Mutating a minibinder against a Nocardia endonuclease domain-containing protein

Target sequence: MDEGLPAEIALRSSRHAPEGVRVVRDRIAEDEWCEIDGFRVTTPVRTAYDIARRYPRDVAVPLLDSHCGTTGIRPEQVLDLATAASHSRDRGVSHVHAALSLVDPGSESPQESRTRLLLIDNGFPSPQTQIVVRDGRGNFVARLDMGWSEWQIALEYDGAQHWTDPKQRSRDIDRLAALESLGWIIIRLTAAHLRNPHLILTRLRAAIATRAIR

Starting binder sequence: MEEKLKELLERLQEKLKDDPYFSVKLSEDGREIEVYFANGSLLAAASVGPDGIIESNSFIYLLQNPEKYYSFQ

Modelled complex:
């Protein structure tokens, strides 16, 4: 069985096979699909299982973050499916646990997912996602993409659009000032930083060094 | 089976034709629907299996609830 090809994709090449004969190792159980609007589709849990086993980690994790975030399923449900005896020999099943262990639906864009993986790959602890910061009176200050509350260090992926709106830029400046007054260090990054991250990683290591002695 | 995939592709294209947040295409080999966010990141890709089961819930979910994906841009 080809590691990089789901049974259905491999069956494209098997169009030379006898009519009605399919070489399928990945049977989809009756409770792993449903019919919606005339379409037979895999359930949300089975869909996540196929993503986790089919794609390389760096492709799978952002897809799974998005899928779990939109559908509301939990990685534990997918792990339960993956450990069932009926799936123990499925193509790619040995990769599912590793991919799902890195999933965090609190990553609310593929770029946030990629940033989180960058941190993990460079030896930082897995960051918390969607950190809510409140001031001393309990008022909402910000929701931060990812970071470590115990160190008050966060990273935020900076989309290009908001710098053209004067009101949004002013609110962002006020937001950053409030966060800094509460003791937060906010490291912003762009797509360029994800491609060449050494500056961001250096800044992060320096920030952690000021806190980690505790 | 390919007829169901083509039908789904046409529904996605019609639903999303004026939506700037997504793009929909057929893969180069003609076997998969691919949907991307506006920033070029993959949202979903799937084919249809021998039992006529499309290997992703994401296309139906997108047809019904496109706004749930707007935060992922």
């Amino acid at each position: 069985m080809d590691e990089g090809l789901p049974a259905e994709i491999a069956l494209r090449s098997s169009r030379h096979a006898p009519e009605g004969v399919r070489v399928v190792r990945d049977r989809i159980a009756e409770d792993e699909w449903c019919e919606i609007d005339g379409f037979r589709v895999t359930t949300p849990v089975r869909t996540a299982y196929d993503i986790a086993r089919r794609y390389p980690r760096d492709v799978a994790v952002p897809l799974l973050d998005s899928h779990c975030g939109t559908t509301g399923i939990r990685p534990e449900q997918v792990l339960d499916l993956a450990t069932a005896a009926s799936h123990s020999r499925d193509r790619g099943v040995s990769h599912v646990h590793a991919a799902l262990s890195l999933v965090d639906p609190g990553s609310e864009s593929p770029q946030e997912s990629r940033t989180r993986l960058l941190l993990i790959d460079n030896g930082f602890p897995s960051p918390q996602t969607q950190i809510v910061v409140r001031d001393g009176r309990g008022n909402f200050v910000a929701r931060l993409d990812m970071g470590w509350s115990e160190w008050q260090i966060a990273l935020e992926y900076d989309g290009a659009q908001h710098w053209t709106d004067p009101k949004q830029r002013s609110r962002d400046i006020d937001r950053l000032a409030a966060l800094e007054s509460l003791g937060w260090i906010i490291i912003r990054l762009t797509a360029a930083h994800l491609r060449n991250p050494h500056l961001i990683l250096t800044r992060l290591r320096a920030a952690i060094a000021t806190r980690a002695i505790r | 089976m390919e007829e169901k995939l083509k039908e789904l592709l046409e529904r996605l294209q019609e639903k999303l034709k004026d939506d700037p947040y997504f793009s929909v295409k057929l893969s180069e080999d003609g076997r998969e629907i691919e949907v991307y966010f506006a920033n070029g990141s993959l949202l979903a890709a799937a084919s249809v299996g021998p039992d006529g089961i499309i290997e992703s819930n994401s296309f139906i979910y997108l047809l019904q609830n496109p706004e749930k994906y707007y935060s992922f841009q």

The structures and effects on binding described here are computed predictions, plausible but not measured.

Mutant 1. The starting binder, the first running best, received I53E+Q64A. Its strand residue I53 had nestled among target I28, W33, R40 and V41, while Q64 only grazed target I36 and D37. Predicted affinity was far lower, and the mutant could not be placed reliably. Putting a charge into a largely hydrophobic patch was the likelier cause, though neither mutation was tested alone.

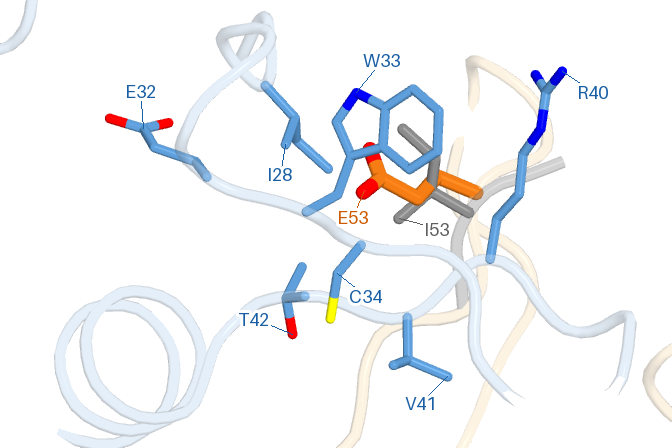
I53E overlaid on the earlier pose near target I28, W33, R40 and V41, with the old side chain gray, the new one orange and target residues blue. In every panel, a dashed line is a polar contact in that particular model; only those that persist from model to model count as bonds in the text.

Mutant 2. E2V+L42I changed a first-helix residue with no lasting target contact and a loop leucine that rested against target L63. The modelled interaction got much weaker. The binder moved, leaving its I42 just brushing target L11, R12 and R15. Since V2 also stayed clear of the target, isoleucine's branch near the backbone may have spoiled the loop's fit.

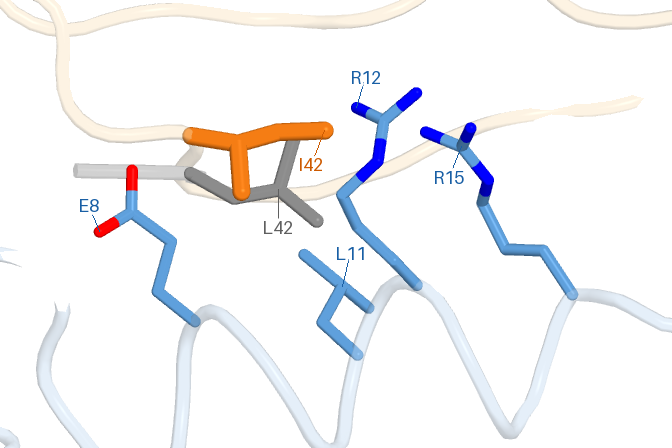
L42I near target L11, R12 and R15, with the old binder overlaid on the new pose.

Mutant 3. In R31D+S58N+K68L+F72K, binder R31 had been free of the target, S58 had skimmed target T47 and H67, and K68 had skimmed T70. Binder F72 had lain against target S66, T70, E108 and S109. The mutant underperformed badly in silico. In a different binding arrangement, its N58 hydrogen-bonded to target T42 and its L68 met T70, but K72 held nothing. Losing the phenylalanine's broad contact may have outweighed those gains.

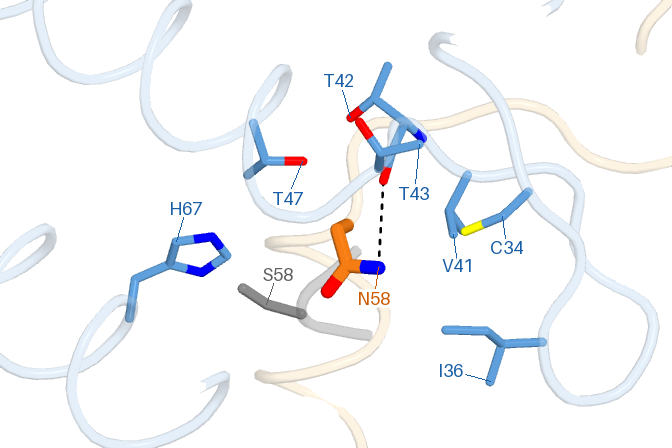
S58N with target V41, T42, T47 and H67.

Mutant 4. R31T+S56Y altered the same noncontacting loop position and a serine whose backbone hydrogen-bonded to target T42. The pair was predicted to weaken binding. Binder Y56 reached target D50, R54 and Y55, but the backbone bond vanished, as did binder N57's hold on target P44 and T47. The bulky ring probably pushed the binder out of its seat.

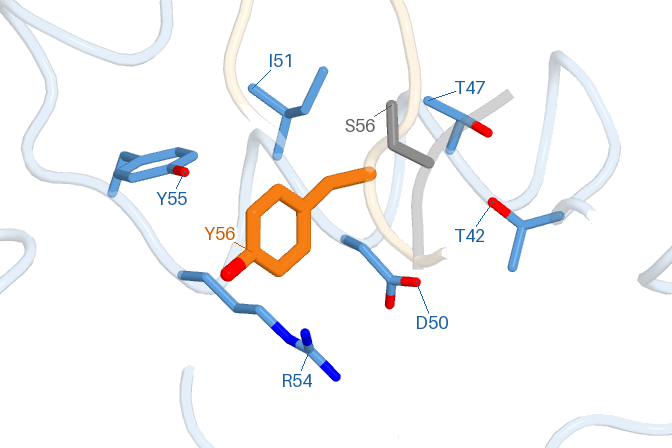
S56Y with target T42, D50, R54 and Y55.

Mutant 5. R31K+E55D was a conservative pair in the binder's loops. R31 had no regular partner, and E55 only lightly touched target I28, T42 and R54. Predicted affinity was higher, and this became the running best. Binder D55 formed a salt bridge with target R54, while K31 remained uninvolved. The shorter acid presumably held its charge in a better spot to meet the arginine.

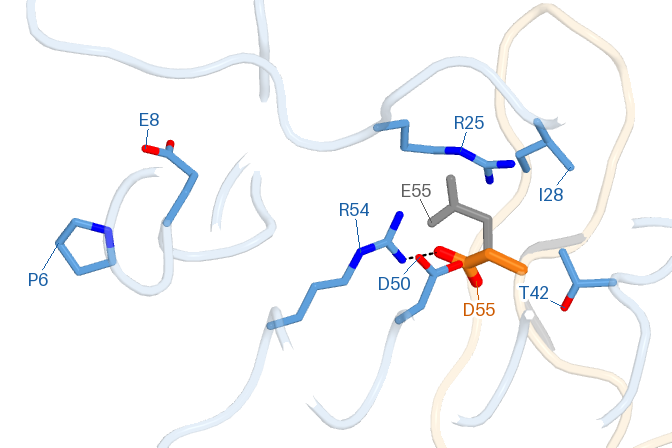
E55D with target I28, T42, D50 and R54.

Mutant 6. Next came L8I+E32P+L43F+Y61A. Binder L8 had leaned on target F39, E32 had been out of contact, L43 had grazed target L63, and Y61 had touched target T70 and hydrogen-bonded to its backbone. The modelled interaction got weaker. Binder I8 and F43 kept similar contacts, whereas A61 lost T70. That loss may have contributed, but a proline's effect on the loop or subtler packing changes could equally have been responsible.

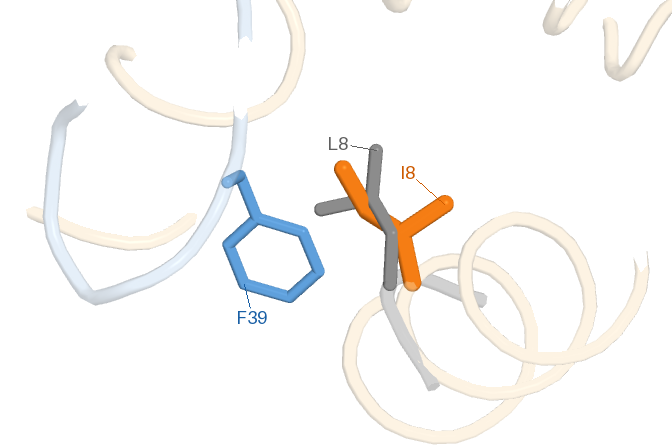
L8I beside target F39.

Mutant 7. L42I+I54F changed the binder leucine beside target L63 and a strand isoleucine that touched target F39 and paired, backbone to backbone, with R40 and T42. It was predicted to be very harmful. Binder F54 preserved those contacts, but I42 moved to target R12, and binder F37 and S41 lost target P110 and R114, respectively. With the same mutation in mutant 2, this cast suspicion on L42I.

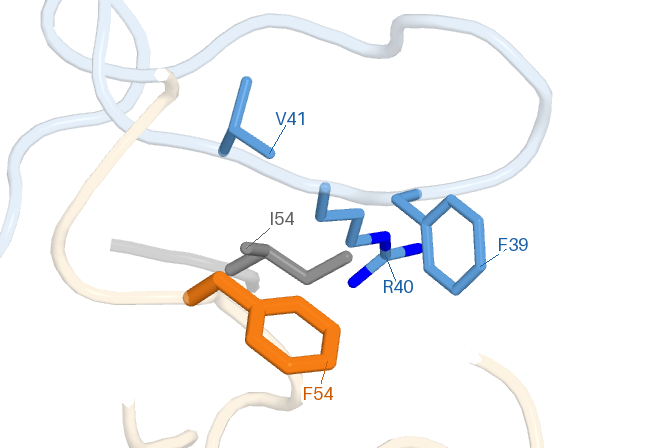
I54F with target F39, R40 and V41.

Mutant 8. R11K+L42A replaced a first-helix arginine lying against target F39 and shortened the leucine that met target L63. Predicted affinity was much lower. Binder K11 kept F39 and added a hydrogen bond to target D37's backbone, but A42 lost contact. The binder slid, bringing its D55 near the like charge of target D50. Leucine's particular shape appeared to help position the loop.

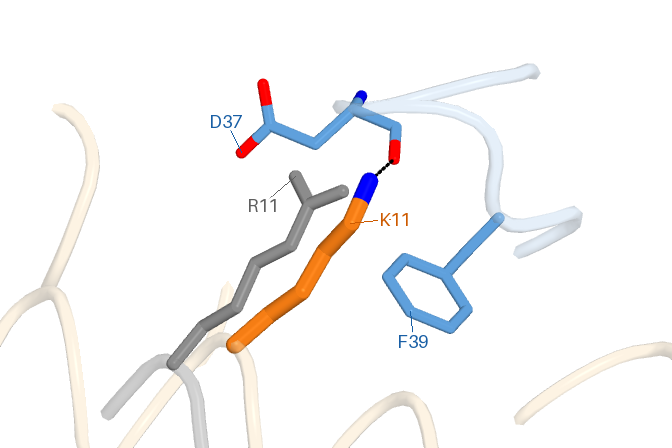
R11K with target D37 and F39.

Mutant 9. D29N+G52W+S56K+S71N involved a noncontacting aspartate, a strand glycine just reaching target R40, the serine backbone-bonded to target T42, and a serine grazing target E108. These mutations were predicted to weaken binding greatly, and no dependable complex emerged. Large side chains at binder positions 52 and 56 may have crowded the strand pairing, although blame could not be assigned.

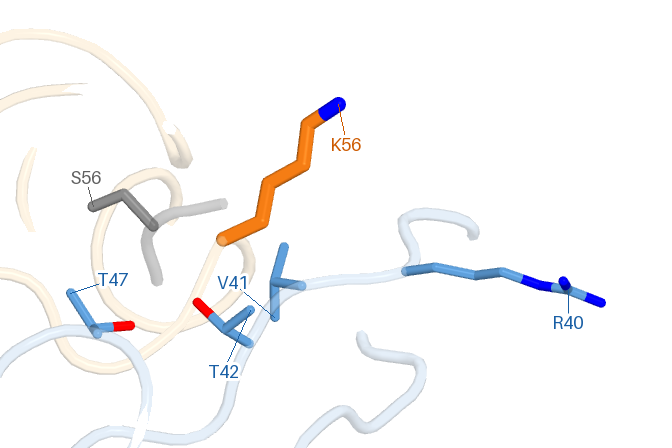
S56K overlaid on the earlier pose near target R40, V41, T42 and T47.

Mutant 10. With V48I+I53K+D55E+F72L, binder V48 had made no stable contact, I53 had filled the patch around target W33, D55 had paired with target R54, and F72 had touched target T70 and E108. The mutant fell far below the running best in silico, with no trustworthy placement. As in mutant 1, a charge at position 53 was the leading suspect, and reversing the earlier E55D may have added to the cost.

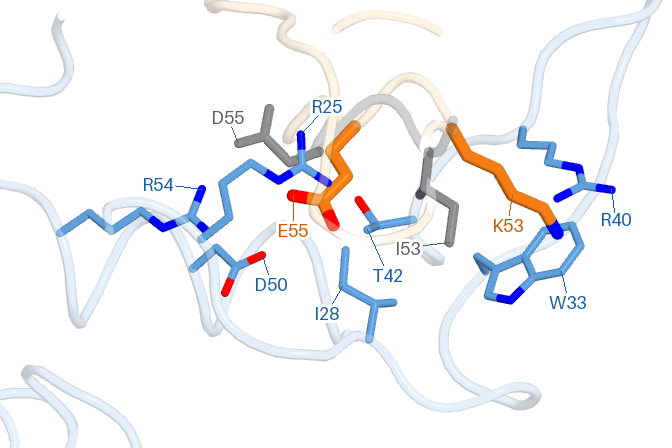
D55E and I53K overlaid on the earlier pose near target I28, W33, R40 and R54.

Mutant 11. D55Q+N57S+Y61T+F72L changed four contacting binder residues. D55 had bridged to target R54, and N57 had touched target V41 and P44 while its backbone bonded to T47. Y61 had engaged target T70, and F72 had met T70 and E108. The mutant outperformed the running best in silico and replaced it. Binder Q55 rested on target I28, S57 kept the backbone bond, T61 lost contact, and L72 met target S66 and E108. As the binder resettled, its A45 backbone bonded to target Y55 and its I53 also reached T42. The new fit apparently more than repaid the lost salt bridge, though no single mutation could be credited.

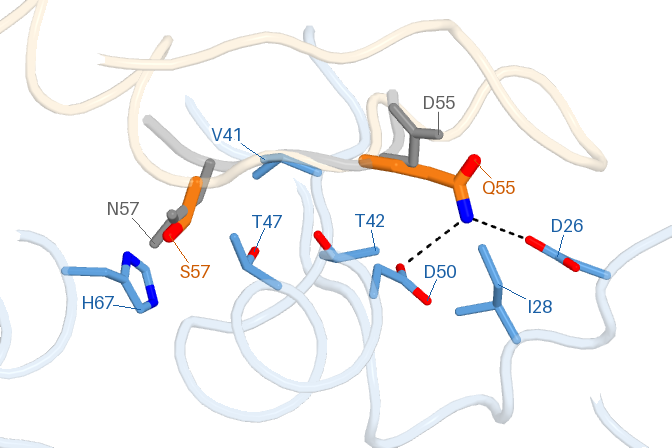
N57S and D55Q with target I28, V41, T42 and T47.

Mutant 12. L8Y+G52K enlarged the binder leucine against target F39 and the glycine bordering target R40. Predicted affinity was lower. Both new residues kept the same neighbors, and salt bridges appeared elsewhere, but the binder shifted, its F37 and S41 leaving target P110. Added bulk, or a lysine close to an arginine, may have tilted it away.

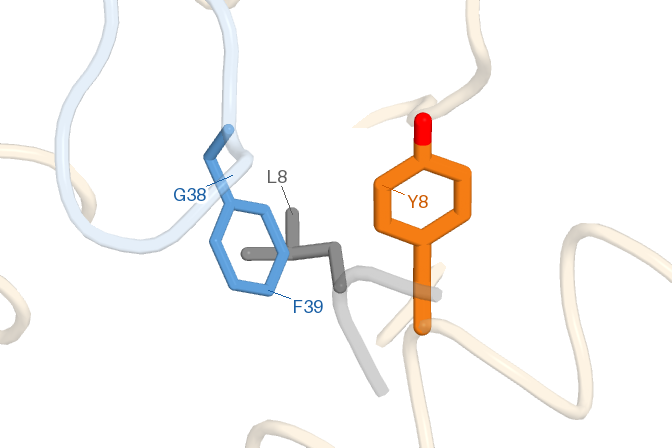
L8Y near target G38 and F39, with the old binder overlaid on the new pose.

Mutant 13. S27E+S58H replaced two binder serines at the fringe of the interface, one in a loop near target R15 and one in the second helix near target H67. The modelled interaction got far weaker. Yet binder H58 touched and hydrogen-bonded to H67, and E27 grazed target R12. Although binder I53 lost target T42, the contacts did not explain so large a drop.

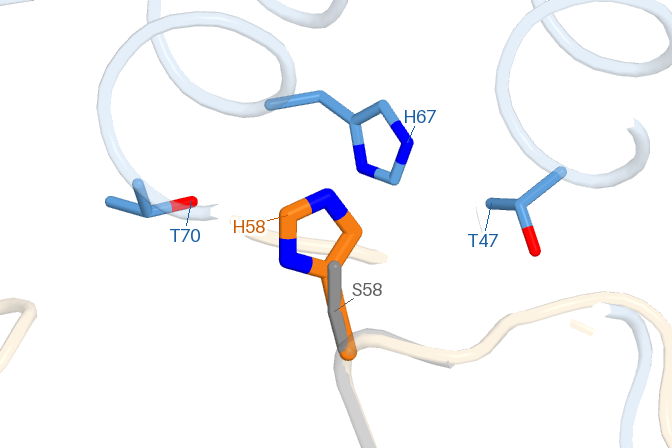
S58H with target T47, H67 and T70.

Mutant 14. K68T+Y69Q altered the binder's third helix, where K68 had brushed target T70 and Y69 had pressed against it. The pair was predicted to be very harmful. Binder T68 lost contact and Q69 only skimmed target S66 and T70. The binder also moved, breaking the bond from its S57 to target T47. The tyrosine ring may have helped brace this end of the interface.

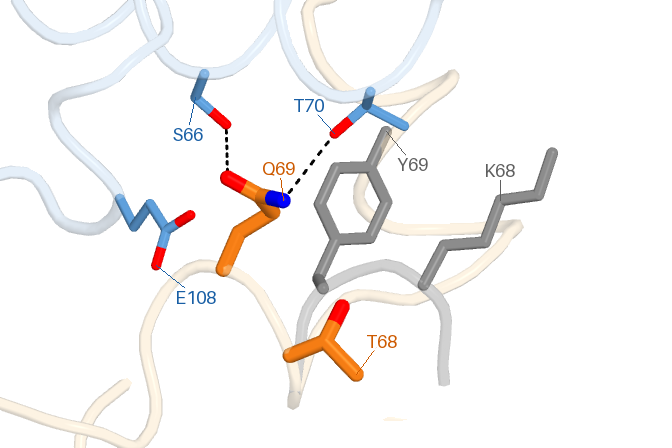
Y69Q and K68T with target S66, T70 and E108.

Mutant 15. In G40R+A45L+A46P+L72V, binder G40 had been out of contact, the strand residues A45 and A46 had respectively backbone-bonded to and grazed target Y55, and L72 had touched target S66 and E108. Predicted affinity was far lower, and the binding geometry was left uncertain. Proline lacks the amide hydrogen used in strand pairing and could have disturbed the fold, but the other mutations may also have hurt.

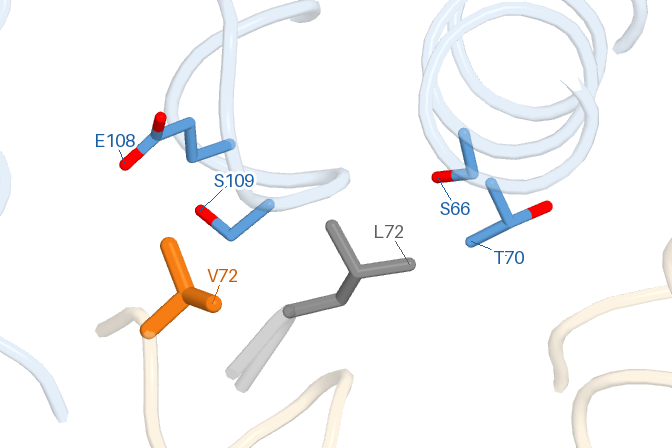
L72V overlaid on the earlier pose near target S66, T70, E108 and S109.

Mutant 16. G52D+L72N put polar side chains in place of the glycine near target R40 and the leucine against target S66 and E108. The mutant underperformed by a wide margin in silico. Binder D52 made no salt bridge with R40, N72 lost the target, and the displaced binder let go of target P110. Both a side chain at position 52 and the loss of a hydrophobic contact at 72 were plausible causes.

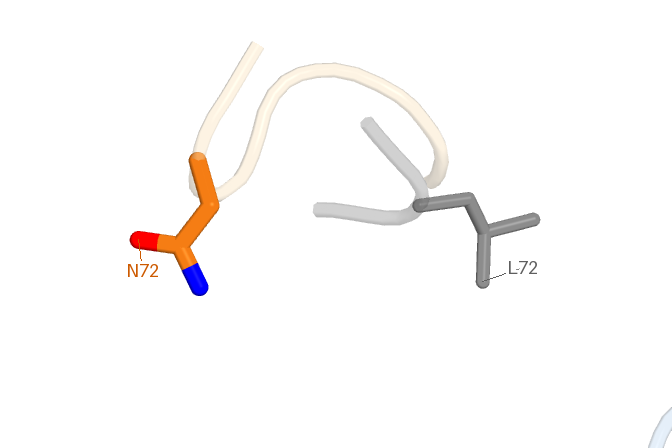
L72N with the old binder overlaid on the new pose and no target residue close enough to draw.

Mutant 17. I53K+Q55E+Q64S+Y69F changed binder I53 in the patch around target W33, Q55 against target I28, Q64 hydrogen-bonded to target D37, and Y69 against target T70. The set was predicted to weaken binding severely. The binder docked differently: its K53 and E55 formed salt bridges with target E35 and R40, F69 met target I36, P44 and T71, and S64 went unpartnered. The new charge pairs apparently could not replace the isoleucine anchor.

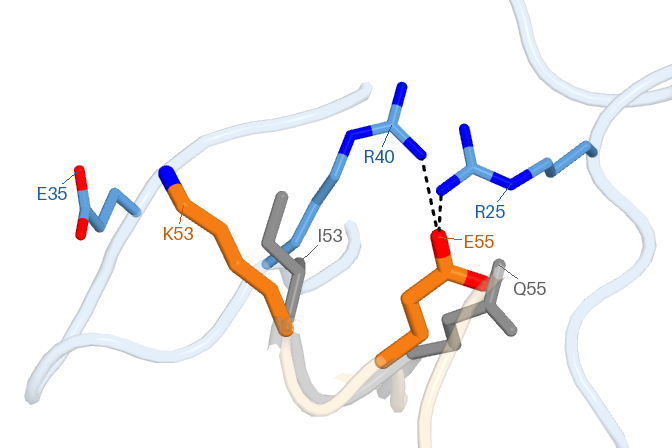
Q55E and I53K near target R25, E35 and R40, with the old binder overlaid on the new pose.

Mutant 18. For Y36V+G40N+L42F+I54L, binder Y36 had skimmed target E8 and L11, G40 had lacked a partner, L42 had sat against target L11 and L63, and I54 had touched target F39 and paired with R40 and T42. The modelled interaction got much weaker. Binder L54 retained its contacts and added target V41, but V36 and N40 held nothing, F42 merely brushed target L5, and the grip on target P110 disappeared. Changing L42 was again a likely contributor.

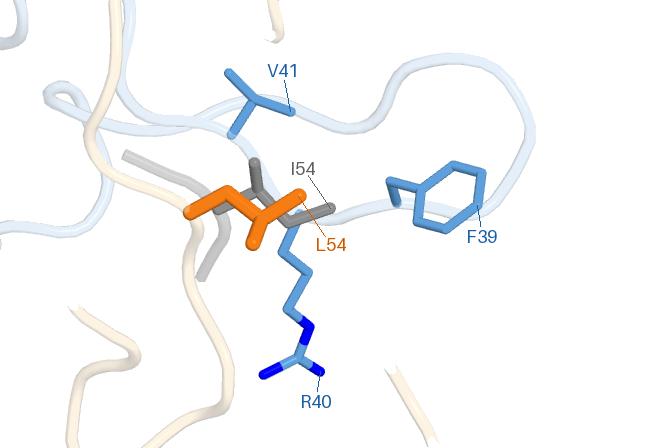
I54L with target F39, R40 and V41.

The overall best was mutant 11, which carried R31K+E55Q+N57S+Y61T+F72L relative to the start. Its predicted affinity was far higher than the starting binder's, and its interface was modelled with confidence.

Final binder sequence: MEEKLKELLERLQEKLKDDPYFSVKLSEDGKEIEVYFANGSLLAAASVGPDGIIQSSSFITLLQNPEKYYSLQ

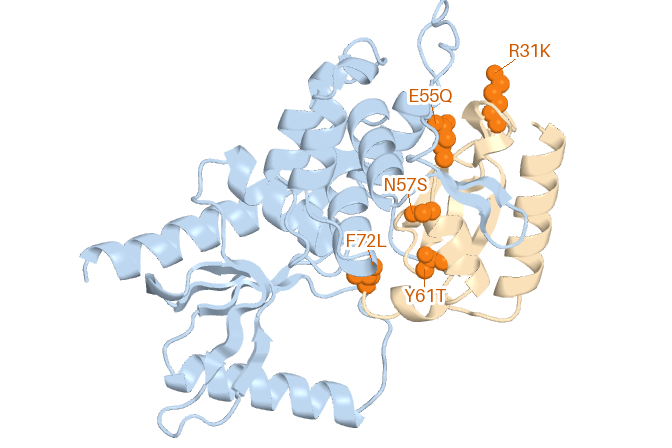
The final complex, with the target pale blue, the binder pale orange and side chains that differ from the start as orange spheres.

The predictions favored a binder strand paired through I54's backbone with target R40 and T42, with hydrophobic I53 seated among target I28, W33 and V41. Around target F39, they favored the aliphatic side chains of binder L8, I54, I60 and L63. On the other flank, they favored leucine at binder position 42, against target L11 and L63, with binder F37 and S41 holding target P110. Near target S66, T70 and E108, they favored binder Y69 and a sizeable hydrophobic residue at 72, either leucine or phenylalanine. Binder position 55 accepted aspartate facing target R54 or glutamine against target I28.

The predictions disfavored mutants with a charge at binder position 53, any tested replacement of L42 or G52, larger side chains at 56 or 58, or a polar residue at 72. Because mutations always came in groups, these preferences remained inferences. New salt bridges and hydrogen bonds generally did not rescue predicted affinity when the binder lost its established packing.